# Tuning a nanobody against a Rhabditida PDZ protein

The target was a PDZ domain-containing protein from Rhabditida, and the sequence used may represent just one domain of it. The starting binder was a 115-residue nanobody. Every structure and every change in binding described here was predicted by computation, not measured.

Target sequence: MNPCPRLCNLEKSQPTDEFGYNMQEEKGLGHFIGTVDFGGIGFRAGLALGQRIVGVNGELIHPNTANTKVISLIKQDPLKIQLLVASEEVDRWFKQNKAEYSFDHAIVIRYPTLERTPVALKRRHHHHPALAVGANSVHS

Starting nanobody: QVQLVESGGGLVQAGGSLRLSCAASGFIFSDYTMAWYRQAPGKEREWVAAINLEGDVTKYADSVKGRFTISRDNAKNTVYLQMNSLKPEDTAVYYCYVKLDEDYWGQGTQVTVSA

Here is the predicted structure of the unmutated complex.
Amino acid sequence: MNPCPRLCNLEKSQPTDEFGYNMQEEKGLGHFIGTVDFGGIGFRAGLALGQRIVGVNGELIHPNTANTKVISLIKQDPLKIQLLVASEEVDRWFKQNKAEYSFDHAIVIRYPTLERTPVALKRRHHHHPALAVGANSVHS
Amino acid sequence: QVQLVESGGGLVQAGGSLRLSCAASGFIFSDYTMAWYRQAPGKEREWVAAINLEGDVTKYADSVKGRFTISRDNAKNTVYLQMNSLKPEDTAVYYCYVKLDEDYWGQGTQVTVSA
Repeated sequence: MNPCPRLCNLEKSQPTDEFGYNMQEEKGLGHFIGTVDFGGIGFRAGLALGQRIVGVNGELIHPNTANTKVISLIKQDPLKIQLLVASEEVDRWFKQNKAEYSFDHAIVIRYPTLERTPVALKRRHHHHPALAVGANSVHS
Repeated sequence: QVQLVESGGGLVQAGGSLRLSCAASGFIFSDYTMAWYRQAPGKEREWVAAINLEGDVTKYADSVKGRFTISRDNAKNTVYLQMNSLKPEDTAVYYCYVKLDEDYWGQGTQVTVSA
């Protein structure tokens, strides 16, 4: 069975919602998913810590793609992002086999919305945007 | 300091039009999605419209689709809301909004639509 990237469709209901992930640039290596809020939009779409972003909104993202280009694509639609992401294991396979990523050959993940217990998951104020513009540090 | 300053509110009869403006400063305006929210007395603040960085993708709440148009001028650091076919139900304080690391709101401009 060939390893496959994930195609993650994230959608907010309104601008104040959080996608619930952050992104970090590692120069020369690419753009990576950092923290992912448990049960959030990104989590339910299949984002996980350490995935490399290999595509955004139909465009492939390479290790040398400029940070400003990636941010521009992520911000293209105020309420939606489509991310193609690869785990370290998947990315290693693609690199070793000189394979090219494609939006047509991806696993689509969708986890159900989790029911909250009355006590356990109330959050204090959350201040982590989905990405940082012009910097290597990111909030979600 | 991030500042958002709304203007253009006022009193208008039902069926009329108003154009709101929001002047932005203290951040790189062209790097951010902008939005309008509104709050009627006794109600929660509700989303109205949003616009992307370049102004070519816009989104609207169902209650205003076809009547309101959001736009922006990145050279003037200003976002606009053209409100047509106004109804008494549109009466509210209208707020400009941007999300940087934190949420930022303007102080609001009152729109009052009389029957």

Residues are numbered sequentially along each chain, not by an antibody scheme.

In the starting model, the nanobody sat across two stretches of the target. Its CDR1 and CDR2 loops covered target Lys75 to Lys80, where a helix runs through a loop into a strand. Binder Thr33, Asn52, Val57 and Lys59 gathered around target Pro78, while binder Asp31 and Leu53 met target Lys75.

The other stretch was the target loop from Gln14 to Glu18. It rested against the binder's Ala35, framework residues Tyr37, Trp47 and Trp105, and CDR3 residues Tyr97 and Lys99.

A script chose the substitutions. Each candidate was built on and compared with the working design, meaning the best one found up to that point.

## Asp31→Lys

Asp31→Lys, placed in CDR1 of the starting design, shifted predicted binding sharply for the worse. The aspartate had made a backbone hydrogen bond to target Lys75, and with lysine in its place the complex could not be modelled with confidence.

A backbone bond need not depend on the side chain, but turning a negative charge positive near a target lysine may have introduced repulsion. Asp31 stayed.

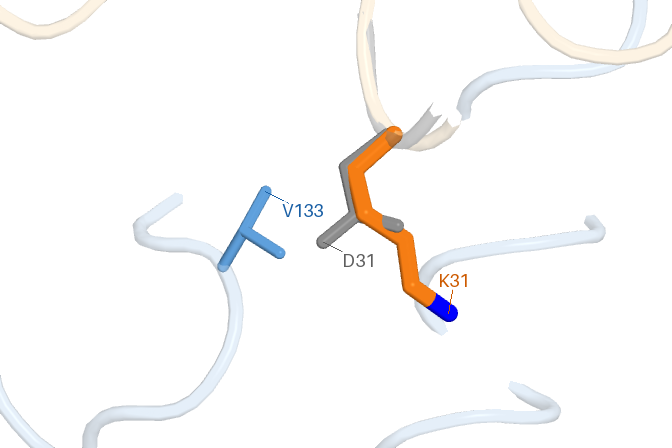
Asp31→Lys laid onto the earlier pose, with the old side chain in gray, the new one in orange and target Val133 in blue. Each close-up shows one of several predicted models, with close polar atoms joined by dashes; the text follows the consensus of the predictions, so the two can differ.

## Lys59→Phe

The Lys59→Phe candidate was set against the working design, and its computed binding was far inferior. In CDR2, Lys59 had formed a salt bridge with target Asp77 and lain along Pro78 and Leu79, though it also came close to the like charge of target Lys80.

The phenylalanine version had no reliable placement on the target. Losing the salt bridge probably cost more than relieving the repulsion could repay, and a rigid ring may have fitted poorly. The lysine was kept.

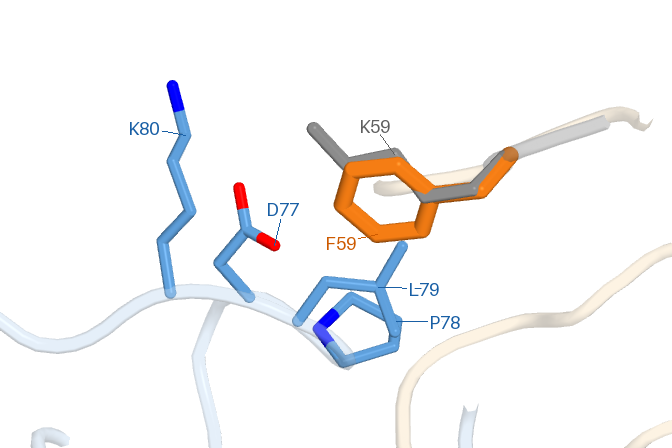
Lys59→Phe laid onto the earlier pose, beside target Asp77, Pro78, Leu79 and Lys80.

## Thr33→Ile

All told, the Thr33→Ile candidate was predicted to bind the target more strongly. Threonine at this CDR1 position had rested against target Pro78. Isoleucine kept that contact and also reached target Lys75.

Both side chains branch close to the backbone, but isoleucine is longer and has no hydroxyl. That plausibly suited a surface formed by a proline ring and the hydrocarbon stem of a lysine. Ile33 entered the working design.

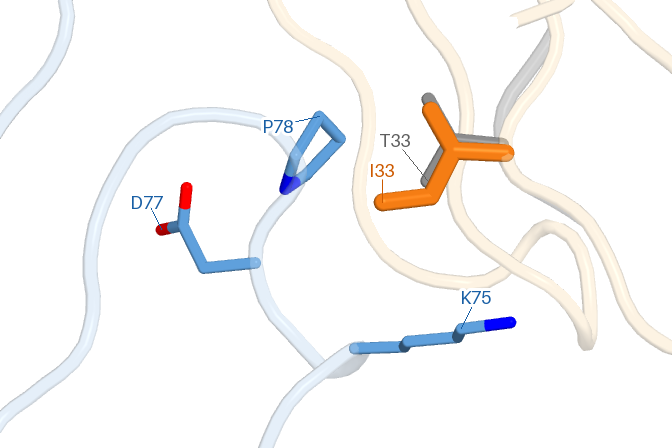
Thr33→Ile with target Lys75, Asp77 and Pro78.

## Ile51→Leu and Leu53→Asn

The prediction for Ile51→Leu with Leu53→Asn placed this CDR2 pair far below the working design. Position 51 only grazed target Pro78, before and after. Leu53 had leaned on target Lys75, whereas asparagine hardly reached it, and binder Ile33 lost its own contact with that lysine.

Thinner nonpolar cover around Lys75 is a reasonable explanation, although the effects of the two substitutions could not be separated. Neither was kept.

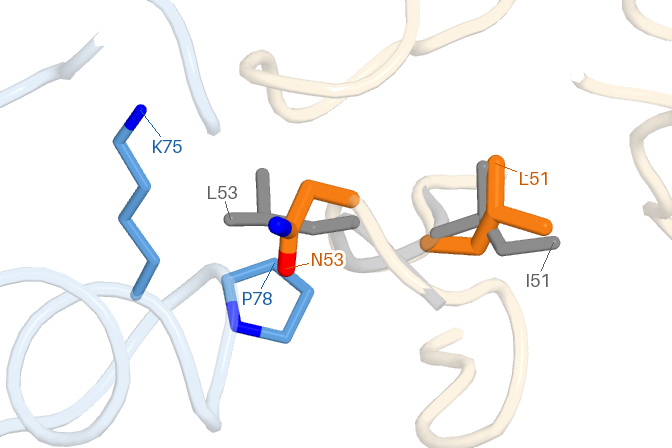
Ile51→Leu and Leu53→Asn near target Lys75 and Pro78, with the old binder laid onto the new pose.

## Ile51→Tyr

Introducing Ile51→Tyr into the working design caused a large unfavorable shift in modelled binding. The isoleucine had made only glancing contact with target Pro78, yet the tyrosine candidate yielded no trustworthy binding arrangement.

So slight a contact does not explain the result. This position usually points into a nanobody's own core, where a bulky ring might have disturbed CDR2. Ile51 remained.

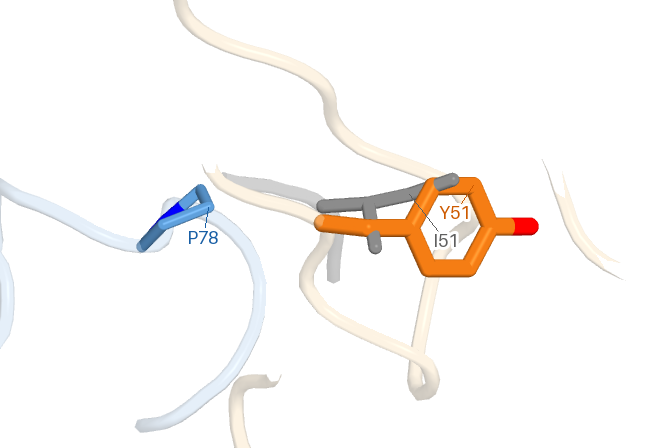
Ile51→Tyr laid onto the earlier pose, with target Pro78.

## Leu53→Pro and Glu102→Arg

Compared with the working design, the candidate carrying Leu53→Pro and Glu102→Arg had superior predicted binding. Proline lay against target Lys75, as leucine had. Position 102, in CDR3, had no lasting contact with the target as either glutamate or arginine.

The contacts therefore gave no clear reason for the gain. Proline may have steadied CDR2 by restricting its backbone, or the charge reversal may have acted at a distance, but neither could be credited alone. Both were carried forward alongside Ile33.

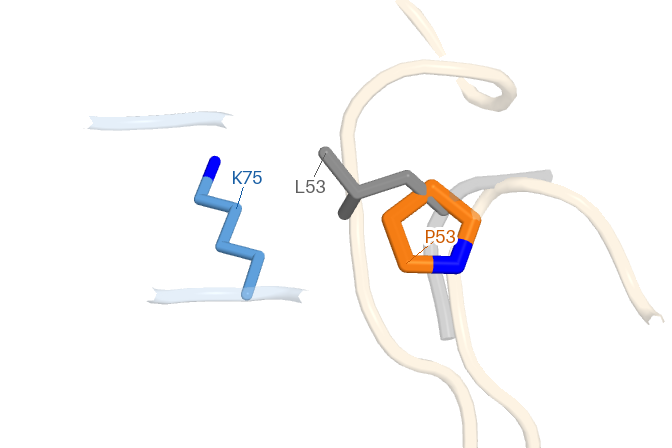
Leu53→Pro beside target Lys75.

## Pro53→Val

The Pro53→Val candidate was expected to bind much more weakly. Valine still sat against target Lys75, so the drop could not be traced to a missing contact.

Because binder Arg102 was present in both designs, this comparison did isolate position 53. A small nonpolar side chain was apparently not enough, which suggests that proline's ring shape or backbone constraint mattered. Pro53 was retained.

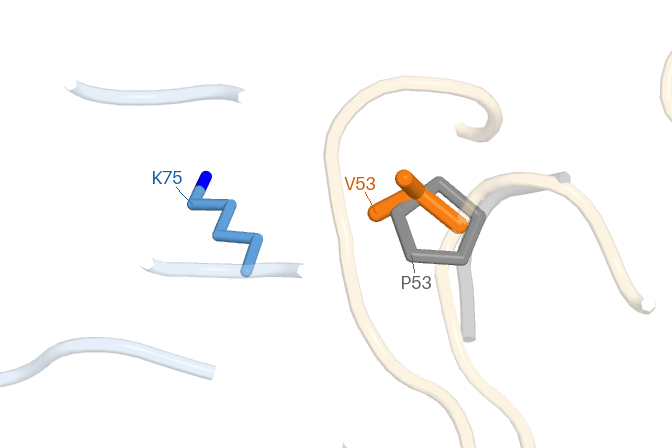
Pro53→Val beside target Lys75.

## Ala50→Gly and Ile51→Ser

Modelling put the combination of Ala50→Gly and Ile51→Ser far beneath the working design. Ala50 had nestled against target Pro78, with Ile51 at the fringe of the same residue. Once both were trimmed, the nanobody's position on the target became uncertain.

Glycine removes a methyl group and frees the backbone, while serine replaces a sizeable hydrophobic side chain with a small polar one. Either could have loosened the base of CDR2, and the pair was dropped.

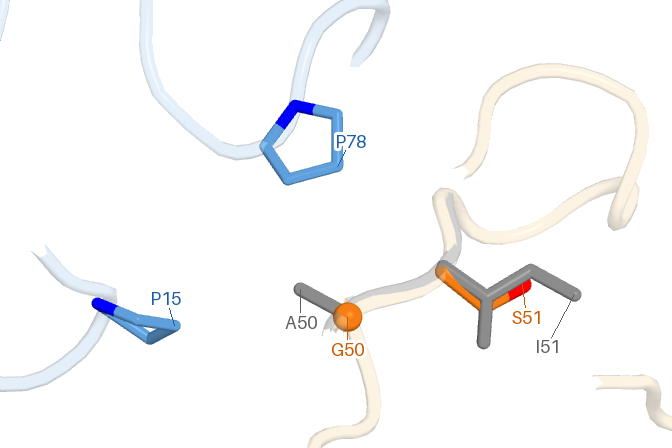
Ala50→Gly and Ile51→Ser laid onto the earlier pose, with target Pro15 and Pro78.

## Tyr32→Pro and Glu54→Ile

Tyr32→Pro and Glu54→Ile, placed together in the working design, left predicted binding about where it was. In CDR1, Tyr32 had pressed against target Lys75. Proline only brushed it, and binder Ile33 lost touch with it. In CDR2, Glu54's faint contact with target Ser72 disappeared with isoleucine.

These losses do not account for the level result. Removing the negative charge might have offset the poorer packing, but neither substitution was tried alone. The working design did not change.

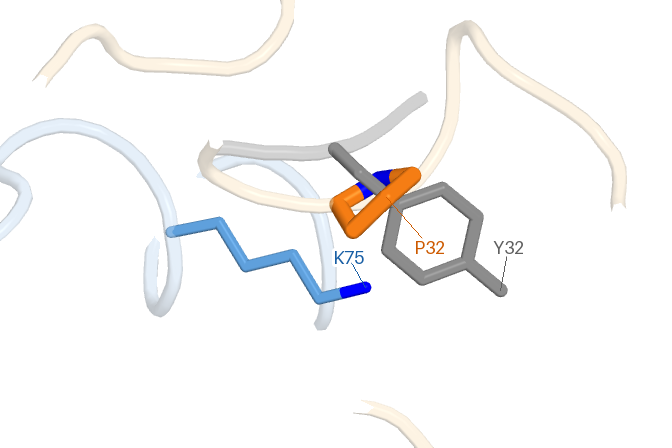
Tyr32→Pro beside target Lys75.

## Glu54→Lys

When the Glu54→Lys candidate was set against the working design, its computed binding came out superior. Glutamate had only skimmed target Ser72, and lysine found no consistent partner at all.

No new contact explained the improvement. A longer-range electrostatic effect or a change in the loop's preferred shape is possible. A benefit from shedding the glutamate would also fit the earlier candidate with isoleucine here. Lys54 joined Ile33, Pro53 and Arg102 in the working design.

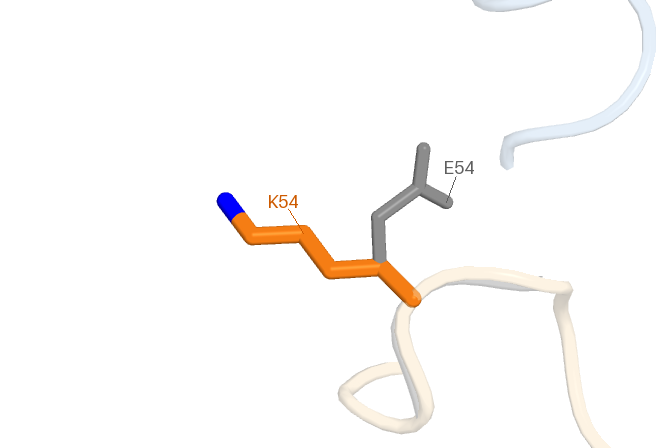
Glu54→Lys with the old binder laid onto the new pose and no target residue near enough to draw.

## Ile33→Arg

Overall, the Ile33→Arg candidate was predicted to bind far more weakly. Isoleucine had spanned target Lys75 and Pro78, and with arginine no dependable model of the complex emerged.

Arginine is much longer and would have brought a positive charge toward Lys75. Taken with the threonine comparison, this suggests a site suited to moderate nonpolar bulk. Ile33 stayed.

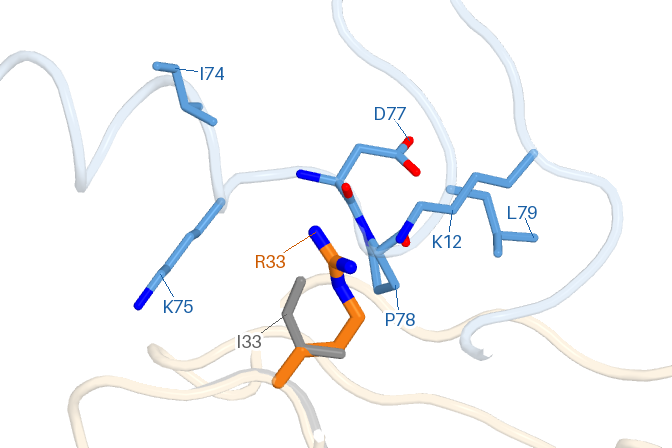
Ile33→Arg laid onto the earlier pose, among target Lys12, Ile74, Lys75, Asp77, Pro78 and Leu79.

## Lys99→His

Computed binding placed Lys99→His below the working design. From CDR3, Lys99 had lain against target Thr16 and formed a salt bridge with target Glu18. Histidine maintained neither interaction.

Being shorter and mostly uncharged at neutral pH, histidine probably lacked both the reach and the charge to pair with the glutamate. It was not adopted.

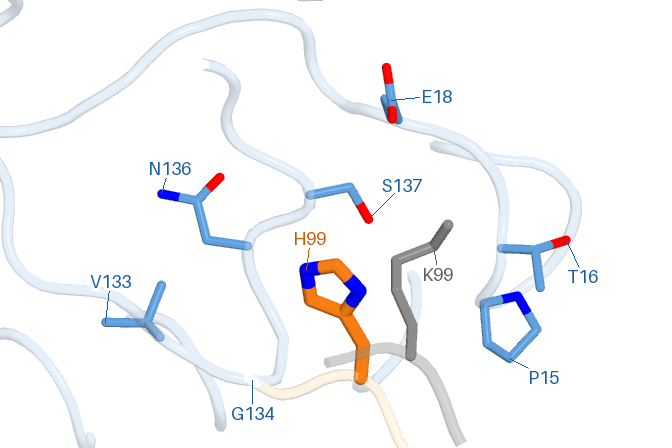
Lys99→His with nearby target residues, including Pro15, Thr16 and Glu18.

## Ile51→Asn and Lys59→Ile

Adding Ile51→Asn and Lys59→Ile to the working design moved predicted binding steeply downward. Lys59 had paired with target Asp77 and contacted Pro78 and Leu79, while Ile51 had scarcely met Pro78. The candidate could not be placed with any assurance.

Like phenylalanine before it, isoleucine at position 59 could not supply a salt bridge. Asparagine at position 51 may also have put a polar group in a hydrophobic setting. Their shares of the loss were unknown, and both were discarded.

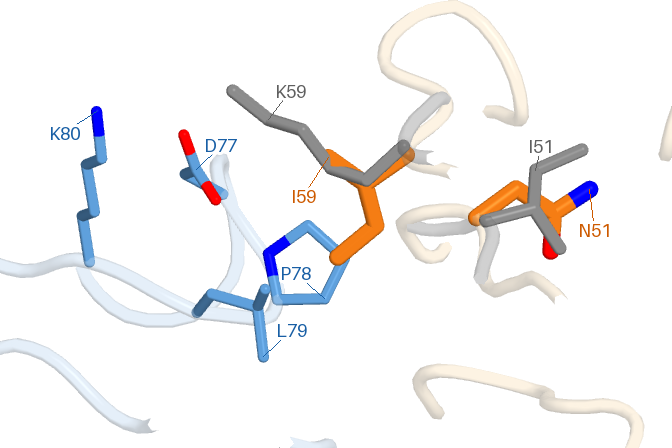
Ile51→Asn and Lys59→Ile with target Asp77, Pro78, Leu79 and Lys80.

## Lys99→Tyr

Next to the working design, the Lys99→Tyr candidate was far inferior in modelled binding. It gave up the lysine that had engaged target Thr16 and Glu18, and its own binding geometry was left unresolved.

As with histidine, the missing salt bridge was a likely cause. Tyrosine's larger ring may also have crowded the target loop, which would fit the steeper decline. Lys99 was kept.

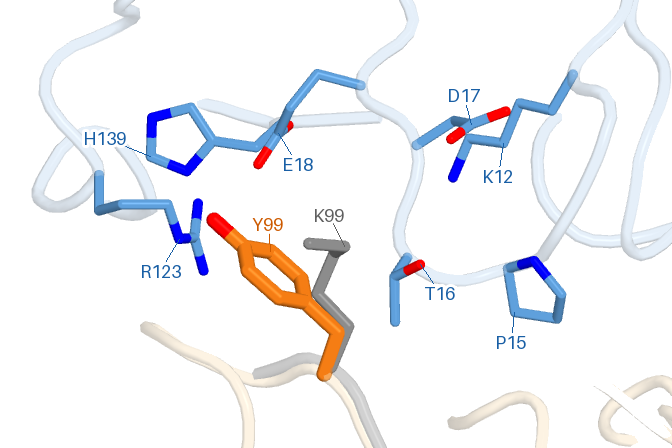
Lys99→Tyr laid onto the earlier pose, with target residues including Lys12, Pro15, Thr16, Asp17 and Glu18.

## Tyr97→Leu

The Tyr97→Leu candidate was predicted to hold the target much more weakly. This CDR3 tyrosine had rested on target Pro15 and Thr16, and the leucine version produced no convincing bound structure.

Aromatic rings often stack well against proline. Leucine is hydrophobic but lacks that broad, flat face, so it may have supported the loop poorly. Tyr97 remained.

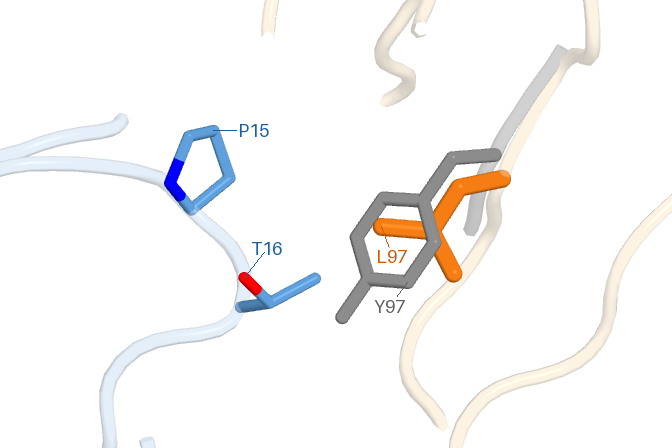
Tyr97→Leu beside target Pro15 and Thr16.

## The resulting design

The best design overall carried Thr33→Ile, Leu53→Pro, Glu54→Lys and Glu102→Arg. Its predicted binding was far better than that of the starting nanobody, and its interface was modelled with confidence.

Final sequence: QVQLVESGGGLVQAGGSLRLSCAASGFIFSDYIMAWYRQAPGKEREWVAAINPKGDVTKYADSVKGRFTISRDNAKNTVYLQMNSLKPEDTAVYYCYVKLDRDYWGQGTQVTVSA

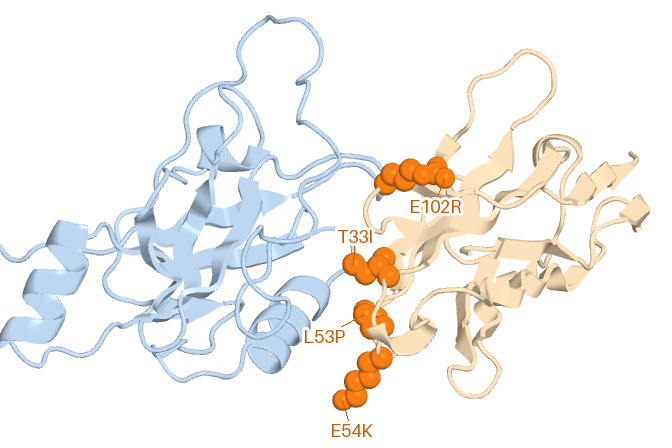
The whole final complex, with the target in pale blue, the binder in pale orange and the side chains that differ from the start as orange spheres.

## What this target wants from a binder

Around target Lys75 and Pro78, the predictions favor compact nonpolar side chains. Isoleucine is preferred to threonine or arginine at binder position 33, and proline to valine at 53. Binder Ala50, Asn52 and Val57 complete the cover of Pro78, with Asn52 also hydrogen bonding to the backbone of target Gln76.

Along target Gln14 to Thr16, the favored model presents a largely aromatic surface of binder Tyr37, Trp47, Tyr97 and Trp105, with Tyr37 adding hydrogen bonds. Only Tyr97 was varied, and leucine was a poor replacement. The predictions also favor lysines at binder positions 59 and 99, paired with target Asp77 and Glu18 respectively. Away from direct contact, they prefer lysine to glutamate at binder position 54, while the separate value of Arg102 is unknown.

The same predictions argue against adding positive charge at binder positions 31 or 33, or trading either salt-bridging lysine for a neutral residue. They also suggest leaving binder Ile51 alone. It hardly meets the target, yet every candidate that changed it fared far worse, although only tyrosine was tested there on its own.